# Mutating a minibinder against a helix-turn-helix protein

The target was a helix-turn-helix protein: MDTYLQAGLDALGDATRMAIFQKLANGPMAVHELAETSPVSRPAVSQHLRVLKDAGLVTDRKTGTRRLYQLDPEGVARLRAHFDQVWDKAMSAFQAAASQKISPQKGKEKHGKHRRTSRRQ

The binder began as this sequence: SERRKRRLESRARAYIWLLALFTGVPADVVLEAARTGRPVPLPDVRTTPMVNKSARIARSLLEEAAQ

All structures and binding effects here were computed, and would need experiments to confirm them.

## Round 1: p.Ala14Leu

Predicted binding by the p.Ala14Leu variant fell far behind that of the starting design, which remained the baseline. Ala14, in the binder's first helix, had rested against the target's Leu9 and Leu12. With leucine there, no reliable complex emerged, perhaps because the larger side chain had nowhere to go.

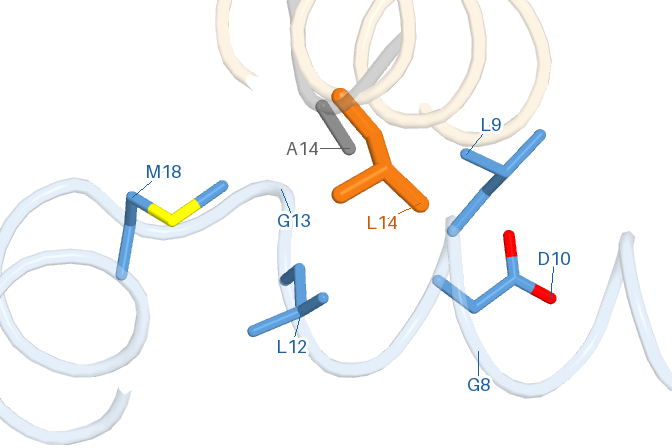
The p.Ala14Leu variant is overlaid on the earlier pose, with the old side chain gray, the new one orange, and target residues including Leu9 and Leu12 blue. Each close-up shows one of several predicted models, with close polar atoms joined by dashes; only those that persist from model to model count as bonds in the text.

## Round 2: p.Trp17Arg/p.Leu19Ala

The pair p.Trp17Arg/p.Leu19Ala was predicted to favor binding, and became the baseline. In the first helix, Trp17 had lain across the target's Gly13, Asp14, Ala15 and Met18. Arginine still met Ala15 and Met18, and added a hydrogen bond to the Gly13 backbone, as its long stem and polar tip allow.

Binder Leu19 had leaned on target Phe83, whereas alanine only grazed Phe83 and Trp87. The binder's Phe22 also gained contact with Trp87. Either mutation, or both, could have supplied the benefit.

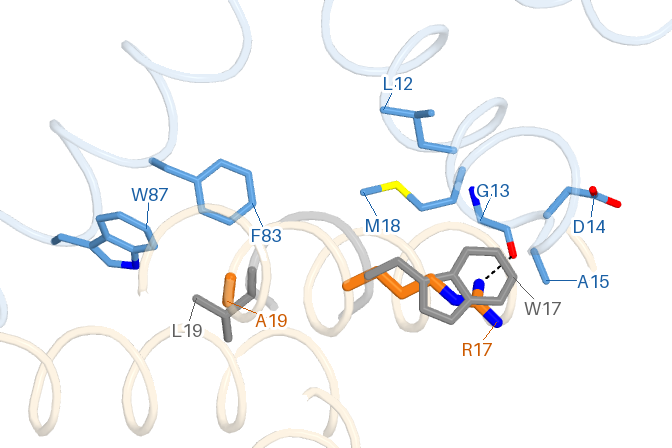
The p.Trp17Arg/p.Leu19Ala mutations appear with target Gly13, Ala15, Met18, Phe83 and Trp87.

## Round 3: p.Tyr15Arg/p.Met50Gly

The prediction marked p.Tyr15Arg/p.Met50Gly as strongly affinity-reducing, and the pair was dropped. Binder Tyr15 had nestled among the target's Leu9, His82 and Phe83, hydrogen-bonding to His82. Met50, in the binder's third helix, had held target Trp87 through packing and a backbone hydrogen bond. The variant could not be placed with confidence, and the two mutations' effects could not be separated.

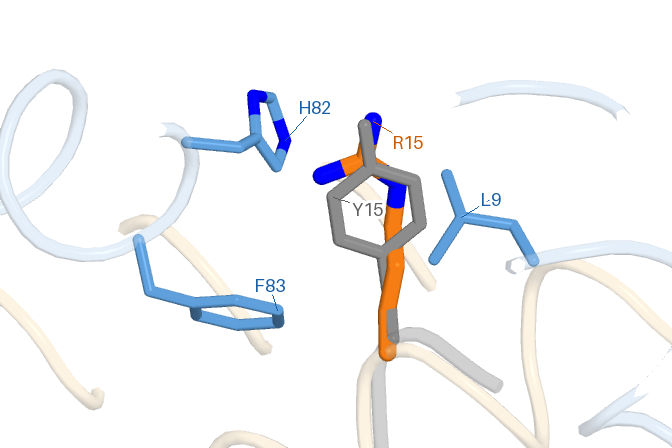
The p.Tyr15Arg mutation is shown beside target Leu9, His82 and Phe83.

## Round 4: p.Arg11Leu/p.Met50Asp

Modelled binding by p.Arg11Leu/p.Met50Asp trailed the baseline badly. Binder Arg11 had touched the target's Gln6 and Leu9 and formed a salt bridge with Asp10, which leucine cannot do. Aspartate, meanwhile, put a charge where methionine had met target Trp87. Either change might explain why no convincing pose was found.

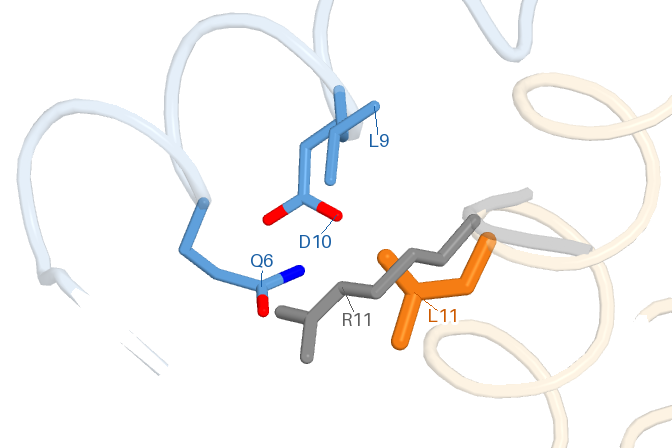
The p.Arg11Leu mutation appears with target Gln6, Leu9 and Asp10.

## Round 5: p.Leu18Ile/p.Thr48Trp

Against this target, p.Leu18Ile/p.Thr48Trp was computed to be unfavorable. Leu18, in the binder's first helix, had reached the target's Leu12, Met18, Leu79 and Phe83, but isoleucine retained only Leu12 and Phe83. In the third helix, Trp48 met target Phe94 just as threonine had, finding no new partner for its bulk. Thinner hydrophobic packing was a plausible cause, and neither mutation was kept.

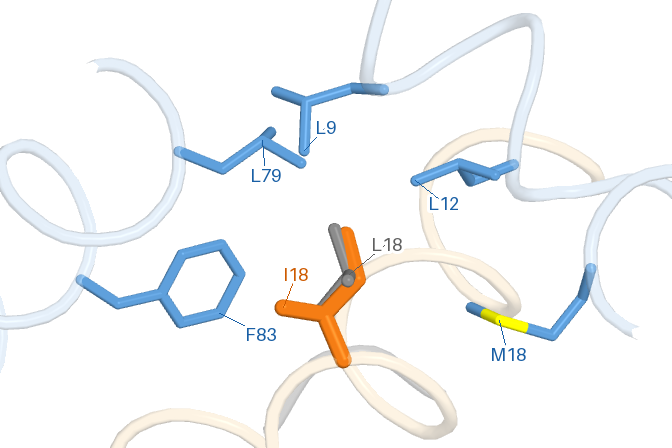
The p.Leu18Ile mutation is drawn among target Leu12, Met18, Leu79 and Phe83.

## Round 6: p.Leu18Ile

On its own, p.Leu18Ile was predicted to reduce affinity. Contact with the target's Met18 and Leu79 again disappeared, so this mutation could do harm without Trp48. Isoleucine has leucine's volume but branches closer to the backbone, which suggested that this hydrophobic patch was sensitive to shape.

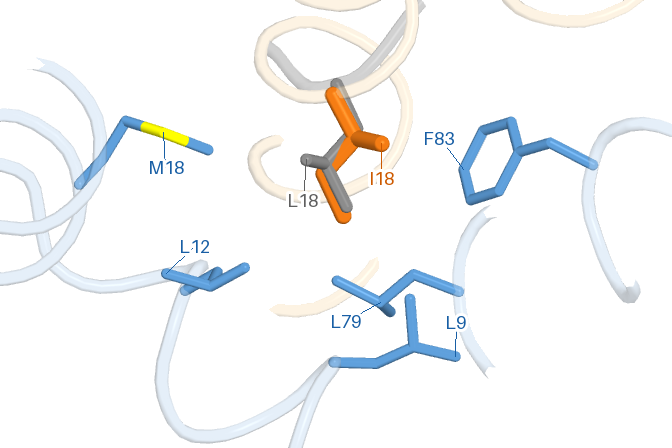
The lone p.Leu18Ile mutation appears with target Leu9, Leu12, Met18, Leu79 and Phe83.

## Round 7: p.Ala14Val/p.Met50Ile

Predicted binding by p.Ala14Val/p.Met50Ile lagged far behind the baseline. Val14 still touched the target's Leu9 and Leu12, and Ile50 still touched Trp87, though without the backbone hydrogen bond. Nearby, binder Tyr15 lost target Leu9, and binder Leu18 lost target Leu12. Valine may have propped the helices apart, although its share of the loss was not isolated.

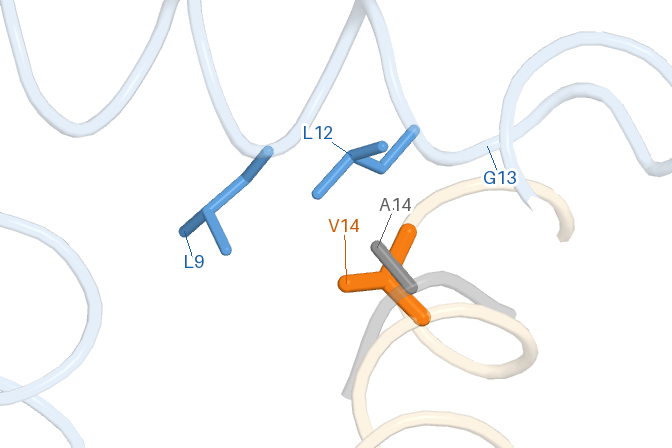
The p.Ala14Val mutation is shown against target Leu9, Leu12 and Gly13.

## Round 8: p.Leu18Phe/p.Leu21Phe

The combination p.Leu18Phe/p.Leu21Phe came out as highly unfavorable in the prediction. Binder Leu18 had occupied the patch around target Leu12 and Phe83, while Leu21, a turn further along, had met target Gln22. The aromatic rings may have been too bulky, but there was no trustworthy structure in which to check.

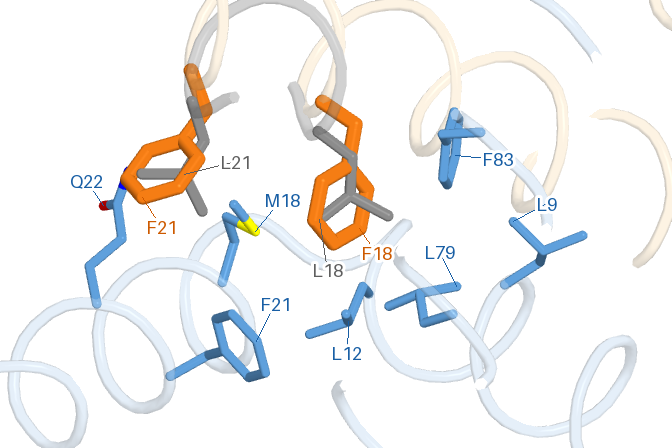
The p.Leu18Phe/p.Leu21Phe mutations appear with target Leu12, Met18, Phe21, Gln22 and Phe83.

## Round 9: p.Tyr15Ala

For p.Tyr15Ala, the computed verdict was a large loss of affinity. Alanine only brushed the target's Leu9 and Phe83, and gave up His82 entirely. The binder shifted, picking up some contacts but losing its hydrogen bonds to the target backbone at Asp10 and Gly13. The tyrosine therefore seemed to help seat the whole helix.

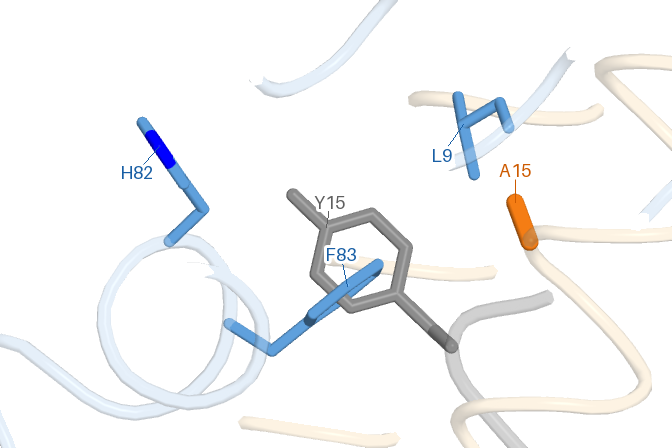
The p.Tyr15Ala mutation is drawn beside target Leu9, His82 and Phe83.

## Round 10: p.Tyr15Leu

Binding by p.Tyr15Leu was expected to fall far short of the baseline, and no dependable pose emerged. Leucine offered a hydrophobic side chain for the target's Leu9 and Phe83, but had neither a flat ring nor a hydroxyl for His82. Hydrophobicity alone was apparently not enough.

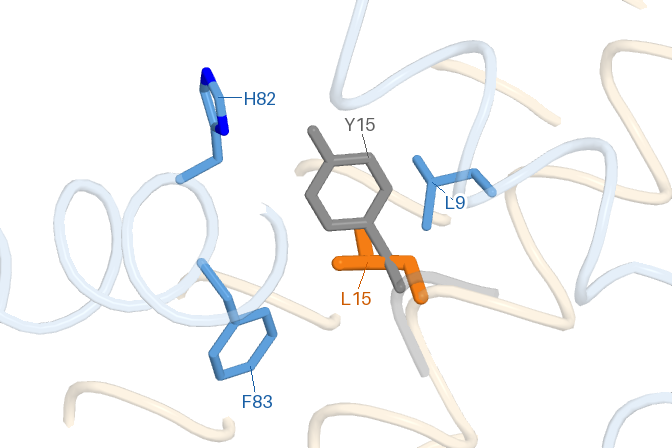
The p.Tyr15Leu mutation appears with target Leu9, His82 and Phe83.

## Round 11: p.Arg7Lys

The p.Arg7Lys mutation had essentially no predicted effect, and the baseline stood. Arg7, early in the first helix, had rested on target Asp10, which lysine scarcely reached, while binder Phe22 gained target Leu79. Either the arginine contact mattered little or keeping the positive charge sufficed.

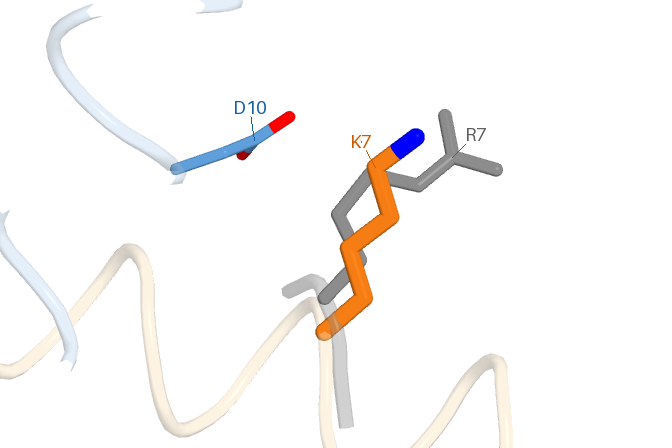
The p.Arg7Lys mutation is shown near target Asp10.

## Round 12: p.Arg13Phe/p.Lys53Gly

The pair p.Arg13Phe/p.Lys53Gly was modelled as affinity-reducing and set aside. Phe13 lost arginine's hydrogen bond to the target's Gly13 backbone. In the third helix, Lys53 had lain along target Val86 and Ala90, whereas glycine barely reached Val86. Glycine can also loosen a helix, so both mutations were plausible contributors.

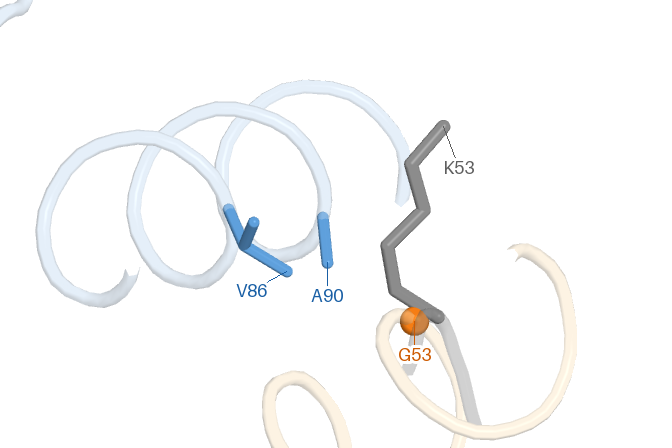
The p.Lys53Gly mutation appears with target Val86 and Ala90.

## Round 13: p.Ala14Gly

Predicted binding by p.Ala14Gly surpassed that of the baseline, and the mutation was carried forward. Alanine had pressed on the target's Leu9 and Leu12, while glycine merely skimmed these and Gly13. Around it, binder Arg11, Leu21 and Phe22 gained packing with target Asp10, Phe21 and Leu79, respectively, although binder Arg7 and Arg46 lost contacts. Removing the methyl group probably let the helix settle closer, consistent with the poor showing of larger residues here.

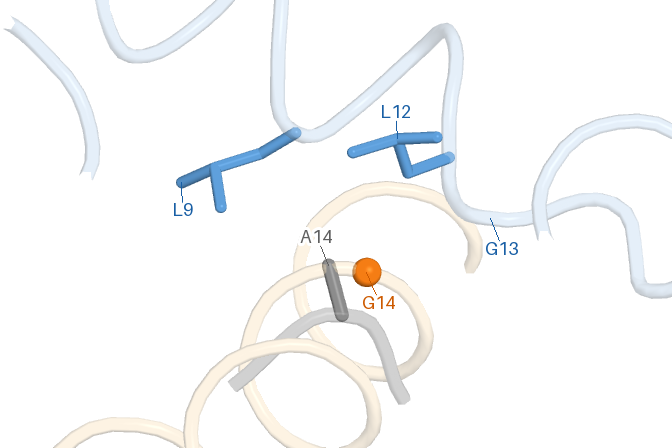
The p.Ala14Gly mutation is drawn against target Leu9, Leu12 and Gly13.

## Round 14: p.Phe22Trp

The p.Phe22Trp mutation was computed to be favorable, and joined the baseline. Late in the first helix, tryptophan met the same target residues as phenylalanine: Leu79, Arg80, Phe83 and Trp87. Binder Arg11 lost a hydrogen bond to target Gln6. These contacts did not explain the gain, though the broader ring may have covered the patch more fully.

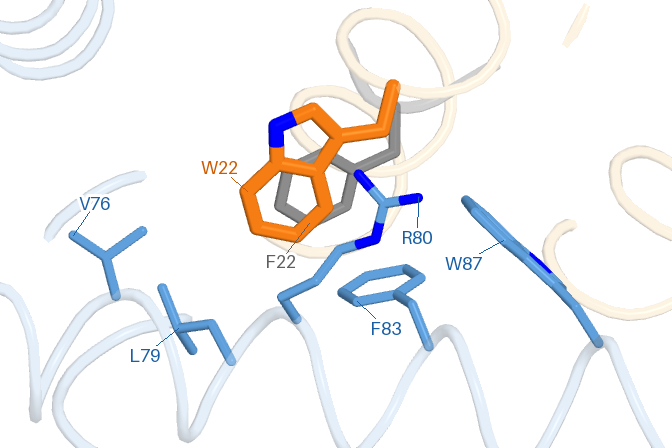
The p.Phe22Trp mutation appears among target Val76, Leu79, Arg80, Phe83 and Trp87.

## Round 15: p.Gly14Ala

The reversal p.Gly14Ala lowered predicted affinity, so glycine stayed. Alanine restored packing against the target's Leu9 and Leu12, and binder Arg11 regained its hydrogen bond to Gln6, while binder Tyr15 lost target Met1. Even with Trp22 present, leaving room at position 14 seemed worth more than direct contact.

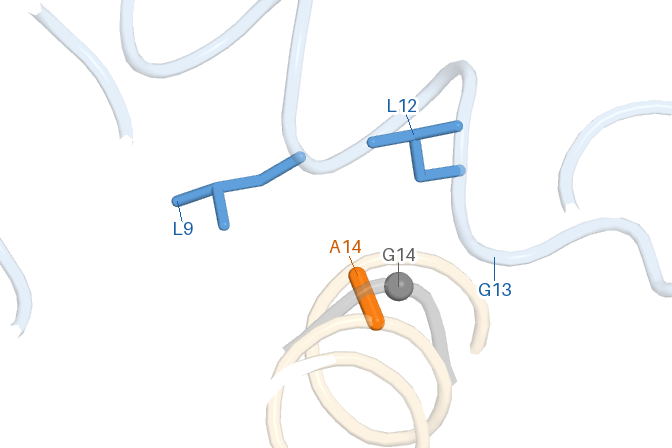
The p.Gly14Ala mutation is shown with target Leu9, Leu12 and Gly13.

## Round 16: p.Leu18Gln

Modelled binding by p.Leu18Gln dropped far below the baseline, with no credible bound arrangement. Leu18 had been surrounded by the target's Leu12, Phe21, Leu79 and Phe83. A polar amide would probably have shed water there without finding hydrogen-bond partners in return.

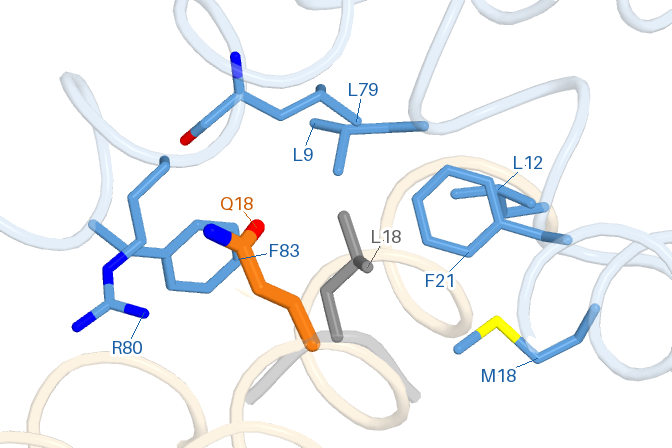
The p.Leu18Gln variant is overlaid on the earlier pose, among target Leu12, Phe21, Leu79 and Phe83.

## Round 17: p.Arg13Ser

The p.Arg13Ser mutation made no appreciable difference to predicted binding and was not adopted. Like arginine, serine touched target Gly13 and hydrogen-bonded to its backbone. That interaction apparently required neither length nor charge.

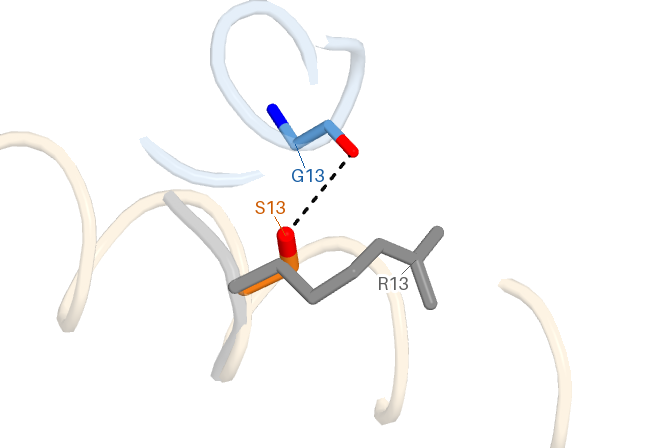
The p.Arg13Ser mutation appears beside target Gly13.

## Round 18: p.Val45Arg

The prediction classed p.Val45Arg as affinity-neutral, and valine was retained. From this binder loop, both side chains only glanced off target Phe94, probably too lightly for their chemistry to matter. Elsewhere, target Asp10 traded its salt bridge with binder Arg11 for a hydrogen bond and packing with binder Ser10.

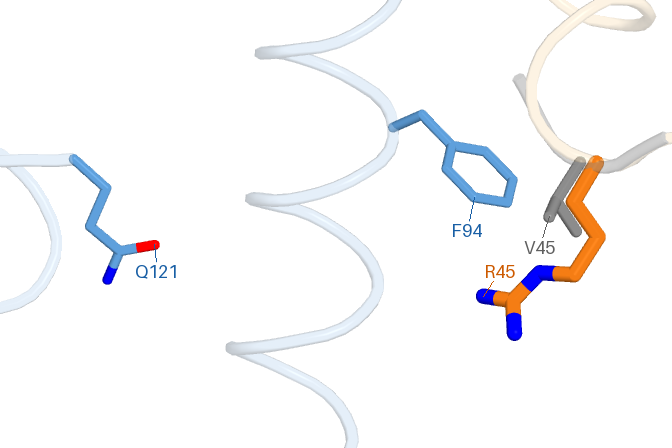
The p.Val45Arg mutation is drawn with target Phe94 and Gln121.

## The design carrying p.Ala14Gly/p.Trp17Arg/p.Leu19Ala/p.Phe22Trp

The best design overall had a confidently modelled interface and was predicted to bind far better than the start.

Its sequence was: SERRKRRLESRARGYIRLAALWTGVPADVVLEAARTGRPVPLPDVRTTPMVNKSARIARSLLEEAAQ

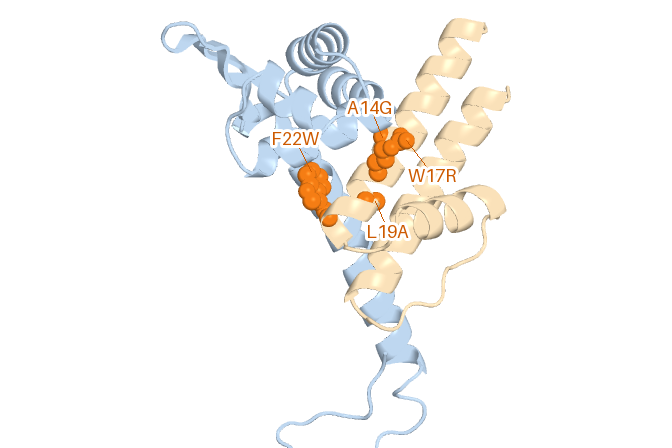
The whole complex shows the target in pale blue and the binder in pale orange, with orange spheres marking p.Ala14Gly/p.Trp17Arg/p.Leu19Ala/p.Phe22Trp.

So what did this target want? The predictions favored a first helix anchored by binder positions 15, 18 and 22. Position 15 called for tyrosine, with its ring against target Leu9 and Phe83 and a hydrogen bond to His82. Position 18 called for leucine's particular hydrophobic shape, and position 22 did better with tryptophan than phenylalanine across target Leu79, Arg80, Phe83 and Trp87. Beside these anchors, position 14 did best as glycine.

Around that core, the favored design used polar residues. Binder Arg11 paired with target Asp10, and positions 13 and 17 hydrogen-bonded to the target's Gly13 backbone, with serine serving as well as arginine at 13. Arg17 was supported only together with Ala19. In the third helix, binder Met50 and Lys53 covered target Val86, Trp87 and Ala90, though neither was tested alone. Binder positions 7 and 45 tolerated the mutations tried.

The predictions argued against bulk at position 14, against replacing Tyr15, and against polarity or branching near the backbone at position 18.